Biochemist: How does a small protein grip a surface that mixes oily side chains with charges and exposed backbone? The target is an SMI1/KNR4 family protein from Pseudomonas, and the binder is a 72-residue minibinder.

Target sequence: MLENSINAKIPSEFLLFIQEYNMNNFTLGPISFGTNEDYVEQLIEINTDNDFSRWWTEKSRPTNTIAIATSDPYTILLNTENGKIFAITSESKMSDYKAIACNFEMFARGVGTIFLKQGTPSEVISAVHAESGEFWQELLS

Starting binder: SLFAGEVVFLAVFFYSKGNPDENLEAFLEGAKKIINSKEIREQLSKEEREELIKAVEKRAEELKKELEKRQQ

Backbone model:
């Protein structure tokens, strides 16, 4: 199954979400969840240590995370212990790792709000409980 | 707070099949249906919902223009 294939326990909130909602080929503004017909298969592919070693300077998937989406140049990570959302680039260091949203629901709401052009980066950063604003500011720049 | 984003996310997911660029009419009609749902009416005033409908309509028109430019 998915958790065995990626060797990670998936937070029930996210697992229930992707079981209820078909994420195949799903894109909202600059955020891409799926790029092919099978989001679950994509999750398996992008969450291998071999895949991370090809693009990320620190080589291995961060402990207790899964990659769930992309927004070039960012890879979007879900922390499997606390549910927080993170964005990293190929050059990111884990020591500077700060949440961009407090959970998946708030991340999704923030992305939708940006898509509608209904808020400023500052408003979204505050509402999603981001620990750093850089991601949201760049998304709208 | 972020109810506008929730409406958009759900409309894209349920009505435009994850791609509002290619399914603008479905996105627009779905968003209006969600905005007028019981859940949203309990959270937003009529005035707030009308403003949100206008924002969705404006965004859909912007996307339509972008698609037309790509087809030239």
């Amino acid at each position: 199954m998915l958790e065995n294939s990626i060797n990670a326990k998936i937070p029930s909130e996210f697992l229930l979400f992707i079981q209820e909602y078909n994420m195949n080929n799903f894109t909202l503004g600059p955020i891409s969840f799926g790029t092919n017909e099978d989001y679950v298969e994509q999750l398996i592919e992008i969450n291998t240590d071999n895949d991370f070693s090809r693009w990320w300077t620190e080589k291995s998937r961060p402990t207790n995370t899964i990659a769930i989406a992309t927004s070039d140049p960012y890879t979007i990570l879900l922390n499997t212990e606390n549910g927080k959302i993170f964005a990293i680039t190929s050059e990111s260091k884990m020591s500077d790792y700060k949440a961009i949203a407090c959970n998946f629901e708030m991340f999704a709401r923030g992305v939708g709000t940006i898509f509608l052009k209904q808020g400023t980066p500052s408003e979204v950063i505050s509402a999603v409980h981001a620990e750093s604003g850089e991601f949201w500011q760049e998304l709208l720049s | 707070s972020l109810f506008a984003g929730e409406v958009v996310f759900l409309a894209v997911f349920f009505y435009s099949k994850g791609n509002p660029d290619e399914n603008l009419e479905a996105f627009l009609e779905g968003a209006k249906k969600i905005i007028n749902s019981k859940e949203i009416r309990e959270q937003l005033s009529k005035e707030e919902r009308e403003e949100l409908i206008k924002a969705v309509e404006k965004r859909a028109e912007e996307l339509k223009k972008e698609l037309e430019k790509r087809q030239q």

Structural biologist: It has to cover the oily groups while leaving polar ones with partners. Every structure and outcome here is a computed prediction, untested by experiment. Each candidate is compared with the parent sequence, meaning the best binder so far.

Biochemist: Give me a call on F14K: keep, cut, or indifferent?

Structural biologist: Binder F14, in helix 1, rests against target Y21. Keep; predicted binding improves. The lysine finds no steady partner, and contacts elsewhere with target F26 and T27 disappear, so the interface doesn't explain the gain.

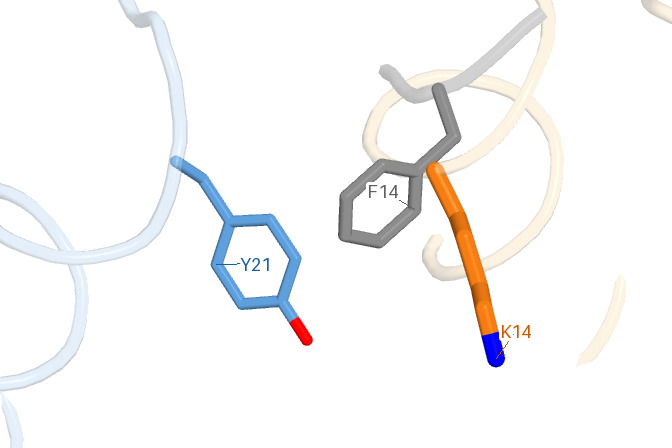
F14K beside target Y21, with the old side chain gray, the new one orange and target residues blue. Throughout, dashed lines are the polar contacts of just the one model drawn; some don't hold up in repeat predictions, and the text doesn't count them.

Biochemist: Is F13A likely to hurt the interaction?

Structural biologist: Binder F13 touches target F17, Y21, M23 and F26. No, predicted binding stays about the same, and the parent sequence stands. Alanine retains target Y21 and F26 and forms a backbone-to-backbone hydrogen bond with N22, perhaps offsetting the lost ring.

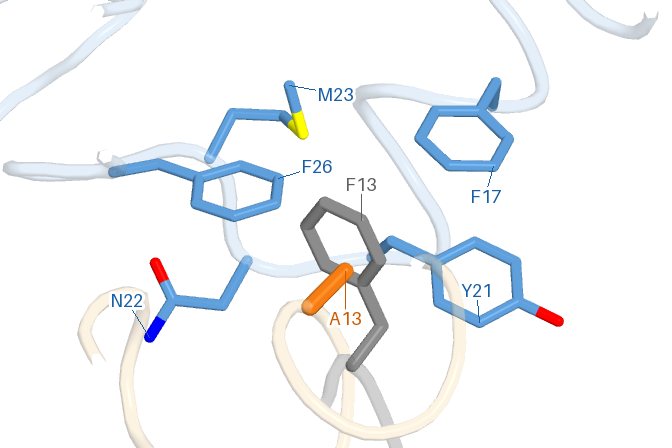
F13A with target F17, Y21, N22, M23 and F26.

Biochemist: Does combining F13A, S16N and A55I weaken or strengthen the association?

Structural biologist: Binder F13 has those same contacts, loop residue S16 has no steady partner, and A55 in helix 4 meets target Q118. The combination greatly strengthens modelled binding, and all three carry forward. The binder shifts: A13 bonds to target N22, N16 grazes that residue, and I55 reaches target L116 as well as Q118. Since F13A alone is flat, the gain presumably needs one or both of the others.

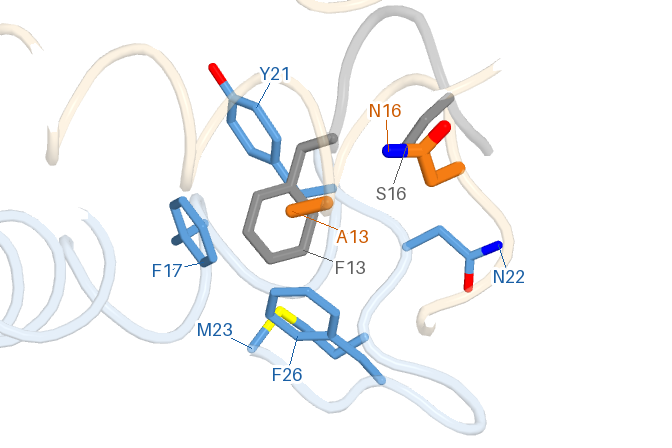
F13A and S16N near target Y21, N22 and F26.

Biochemist: Keep or cut A4F with K14Y?

Structural biologist: In helix 1, A4 brushes target L116, while K14 now meets target Y21 and forms a salt bridge with E20. Keep both; computed binding improves. F4 still only brushes target L116, Y14 lies against target Y21 without the salt bridge, and binder F3 gains target R109. Aromatic packing may help, but neither edit is isolated.

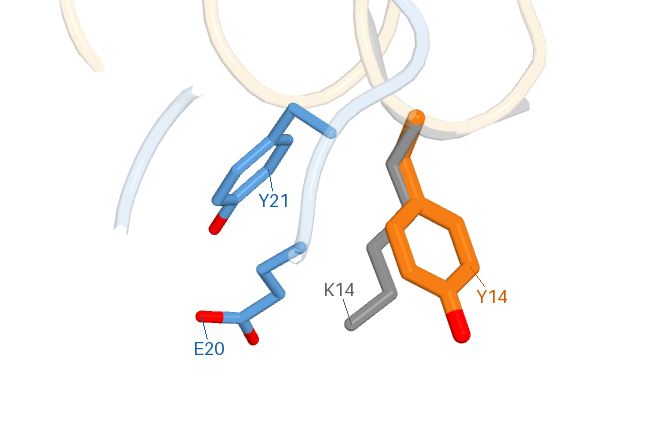
K14Y beside target E20 and Y21.

Biochemist: Would A13I hurt?

Structural biologist: Binder A13 sits against target Y21 and F26 and bonds to the N22 backbone. Yes, predicted binding suffers badly, so alanine stays. Isoleucine adds target F17 but loses the hydrogen bond, and binder F9 loses target F104. Since the larger phenylalanine is tolerated in an earlier parent sequence, I suspect branching near the backbone more than size.

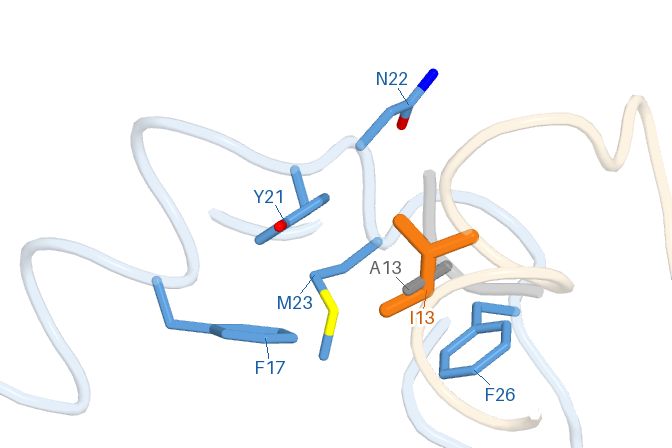
A13I among target F17, Y21, N22 and F26.

Biochemist: Do F9A and E66M together weaken or strengthen binding?

Structural biologist: Binder F9, in helix 1, nestles among target F17, F26, L28, F33, F104, A108 and V111; E66, in helix 4, pairs with target K117. They sharply weaken predicted binding and are dropped. A9 only skims target F26, L28 and A108, and M66 has no steady partner. An emptied hydrophobic pocket is a plausible cause, though the lost salt bridge may contribute.

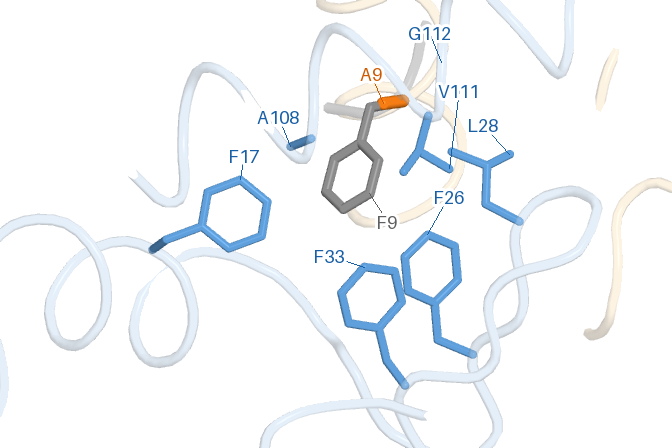
F9A among target F17, F26, L28, F33, A108 and V111.

Biochemist: What's your call on R59I?

Structural biologist: Binder R59, in helix 4, lies along target F115, L116 and K117 and hydrogen bonds to the F115 backbone. Cut; modelled binding is far worse. Isoleucine still touches target F115 and L116, but its side chain cannot donate that bond, and binder F3, P20 and I55 each lose packing. Arginine's bond and reach apparently outweigh repulsion from target K117.

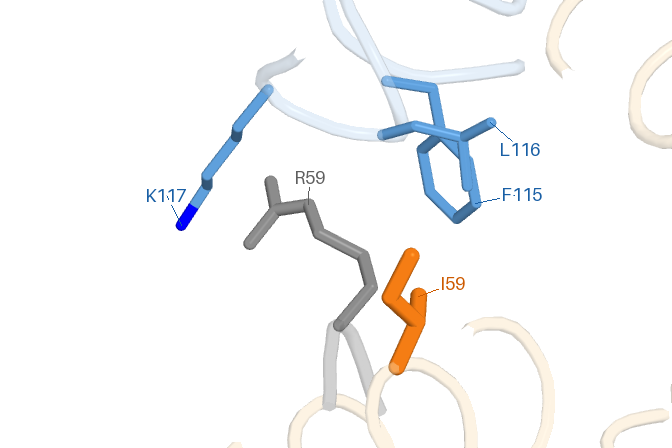
R59I beside target F115, L116 and K117.

Biochemist: Is F9Y with A13F likely to do harm?

Structural biologist: Binder F9 fills the hydrophobic pocket, and A13 bonds to target N22 nearby. Yes, the predicted harm is large, and neither is kept. No reliable bound arrangement emerges, so new contacts are unknown. Burying a hydroxyl could be costly, as could restoring a ring at position 13 in this parent sequence.

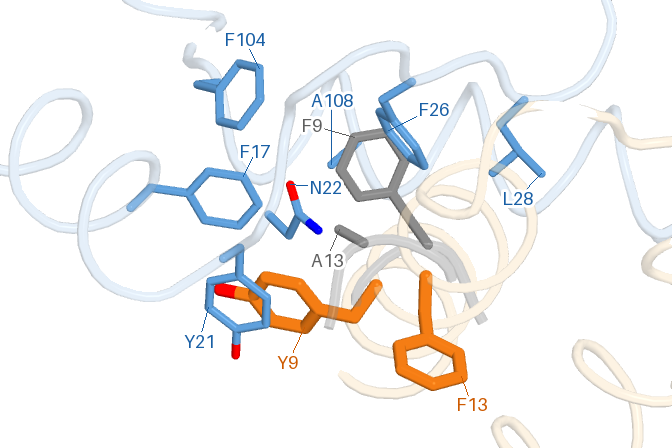
F9Y and A13F laid onto the parent sequence's pose, near target F17, Y21, F26 and F104.

Biochemist: Does V12M weaken or strengthen the association?

Structural biologist: Binder V12, in helix 1, contacts the target's strand residues F26 and L28. It weakens the computed association, so valine stays. Methionine touches the same pair, but binder P20 loses target F115, even as polar contacts appear elsewhere. The longer chain may disturb neighbouring packing.

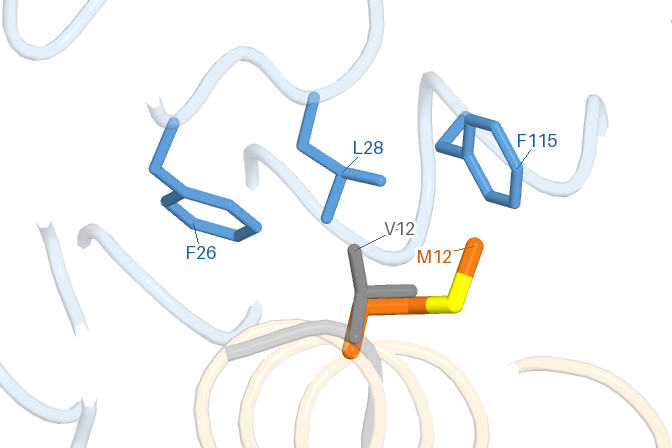
V12M with target F26, L28 and F115.

Biochemist: G5Q plus L63Y: keep, cut, or indifferent?

Structural biologist: Binder G5, in helix 1, lightly touches target A108, R109, G112, T113 and L116; L63, in helix 4, leans on target F115. Cut; predicted binding falls steeply, and the binder can't be placed with confidence. Either larger side chain might crowd the target helix.

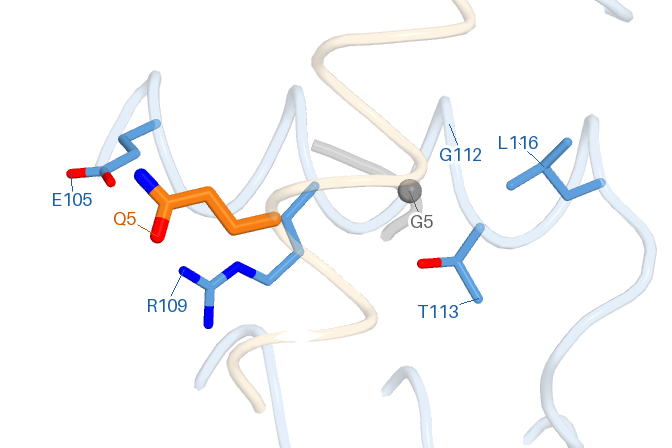
G5Q laid onto the parent sequence's pose, near target R109, G112, T113 and L116.

Biochemist: Would G5W by itself hurt the interaction?

Structural biologist: The glycine faces that same helix around target G112. Yes, it is predicted to hurt severely and is dropped. There is no trustworthy pose to inspect, but the helices probably approach too closely to admit a bulky side chain.

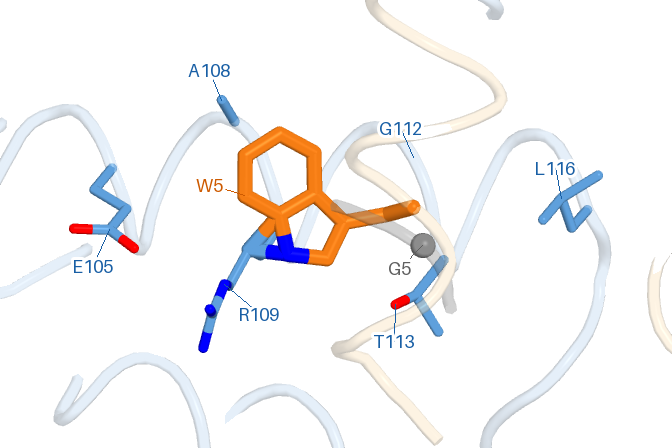
G5W with target A108, R109, G112, T113 and L116.

Biochemist: Does E6N loosen or tighten the association?

Structural biologist: Binder E6, in helix 1, forms a salt bridge with target R109, close to the like-charged E105. It greatly loosens the modelled association, so glutamate stays. Asparagine touches target R109 without the charge pairing, and binder V12 loses target L28. The salt bridge seems worth more than relief from repulsion.

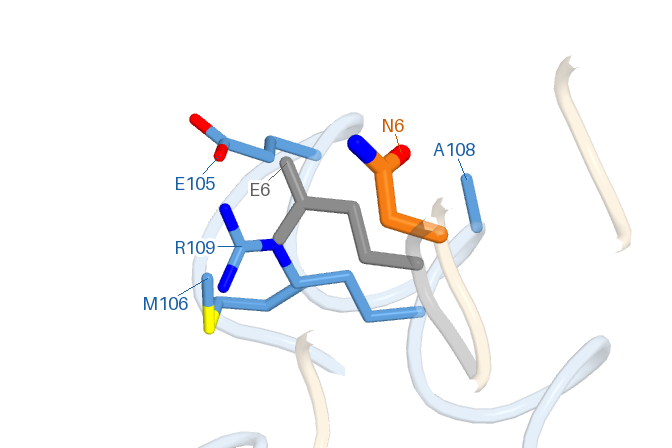
E6N near target E105 and R109.

Biochemist: Give me a call on F9M with I55M.

Structural biologist: Binder F9 occupies the pocket, and I55 meets target L116 and Q118. Cut; expected binding is much worse, with no dependable placement. Flexible methionines may fit less snugly than a ring and a branched chain, but I can't divide the blame.

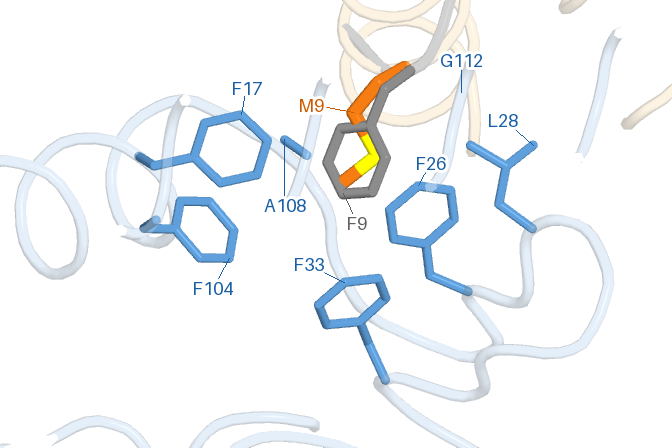
F9M among target F17, F26, L28, F33 and F104.

Biochemist: Is F3D likely to hurt?

Structural biologist: Binder F3, early in helix 1, lies against target R109. Yes, predicted binding drops heavily, so phenylalanine stays. The bound geometry is uncertain. Although aspartate could attract arginine, this spot may favor a broad face for it to lie on.

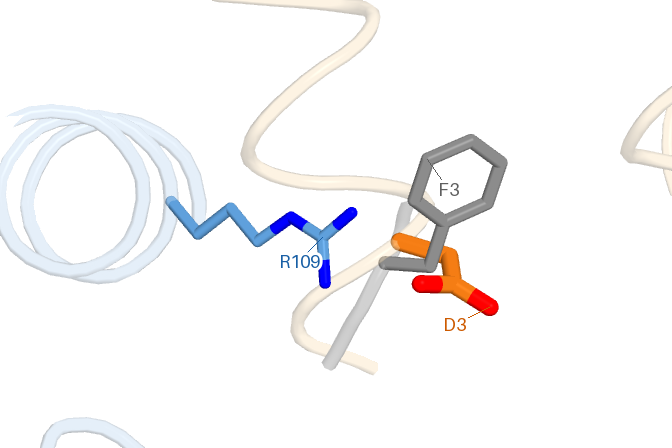
F3D beside target R109.

Biochemist: Do F4L and R59K weaken or strengthen the association?

Structural biologist: Binder F4 grazes target L116, and R59 bonds to the target F115 backbone. They greatly weaken it in the prediction, and both are discarded. No convincing pose results. Lysine preserves the charge but perhaps not arginine's hydrogen bonding geometry; F4L could also be responsible.

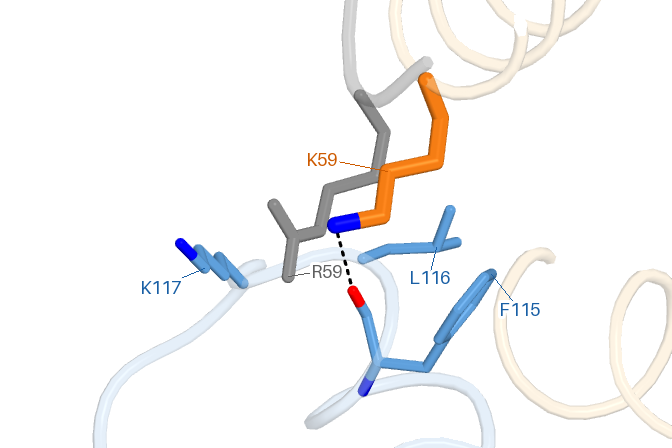
R59K with target F115, L116 and K117.

Biochemist: Keep or cut P20S?

Structural biologist: Binder P20 sits in a loop against target F115. Cut; computed binding is far poorer. Serine only brushes target N25, and binder F3 loses target R109. Proline probably supplies both a nonpolar surface and a stiffer loop.

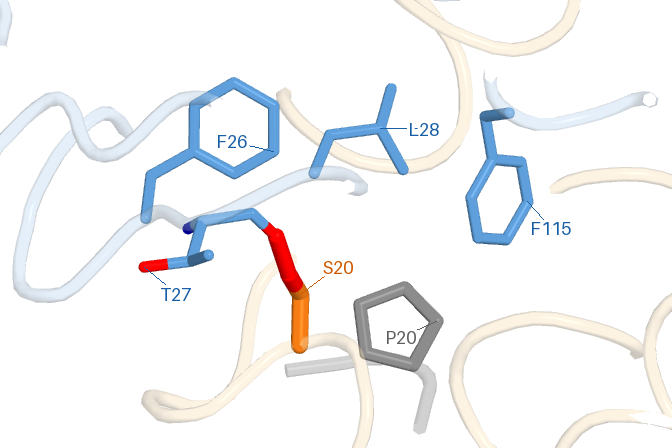
P20S near target F26, T27, L28 and F115.

Biochemist: Would I34F hurt the interaction?

Structural biologist: Binder I34, in helix 2, has no steady contact with the target. No, it is predicted to help a great deal, and it is kept. Phenylalanine reaches target Y21, which binder L10, A13 and Y14 also touch, plausibly completing a cluster around that ring.

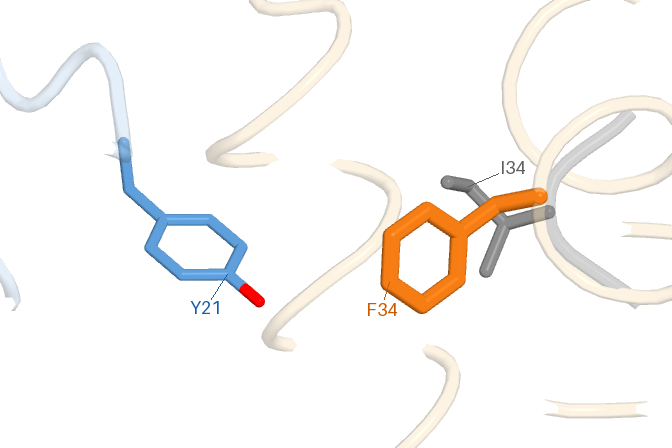
I34F beside target Y21.

Biochemist: Which design comes out best overall?

Structural biologist: That candidate, with predicted binding far better than the start. It carries A4F, F13A, F14Y, S16N, I34F and A55I.

Final binder: SLFFGEVVFLAVAYYNKGNPDENLEAFLEGAKKFINSKEIREQLSKEEREELIKIVEKRAEELKKELEKRQQ

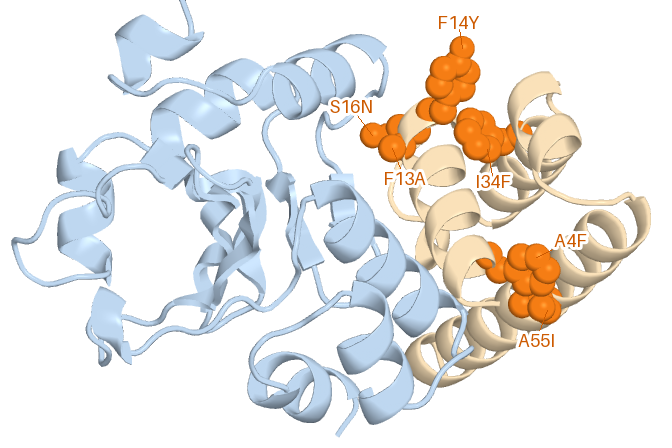
The whole final complex, with the target pale blue, the binder pale orange and side chains that differ from the start as orange spheres.

Biochemist: So what does this target want from a binder?

Structural biologist: The predictions favor a closely fitting helix 1, with phenylalanine at 9 in the hydrophobic pocket, though every edit there comes with another. Around it they favor glycine at 5 against the target helix, compact valine at 12, and both a ring at 3 and glutamate at 6 for target R109. Near target Y21 and N22, they favor phenylalanine at binder position 34, with alanine at 13, tyrosine at 14 and asparagine at 16 improving matters only as parts of combinations. Around target F115 and L116, they favor binder P20 and the backbone hydrogen bond from R59, with I55 and L63 providing nonpolar cover.

They disfavor bulk at 5, a longer chain at 12, branching near the backbone at 13, aspartate at 3 and serine at 20. They also argue against removing binder E6 or R59 merely because a like charge sits nearby.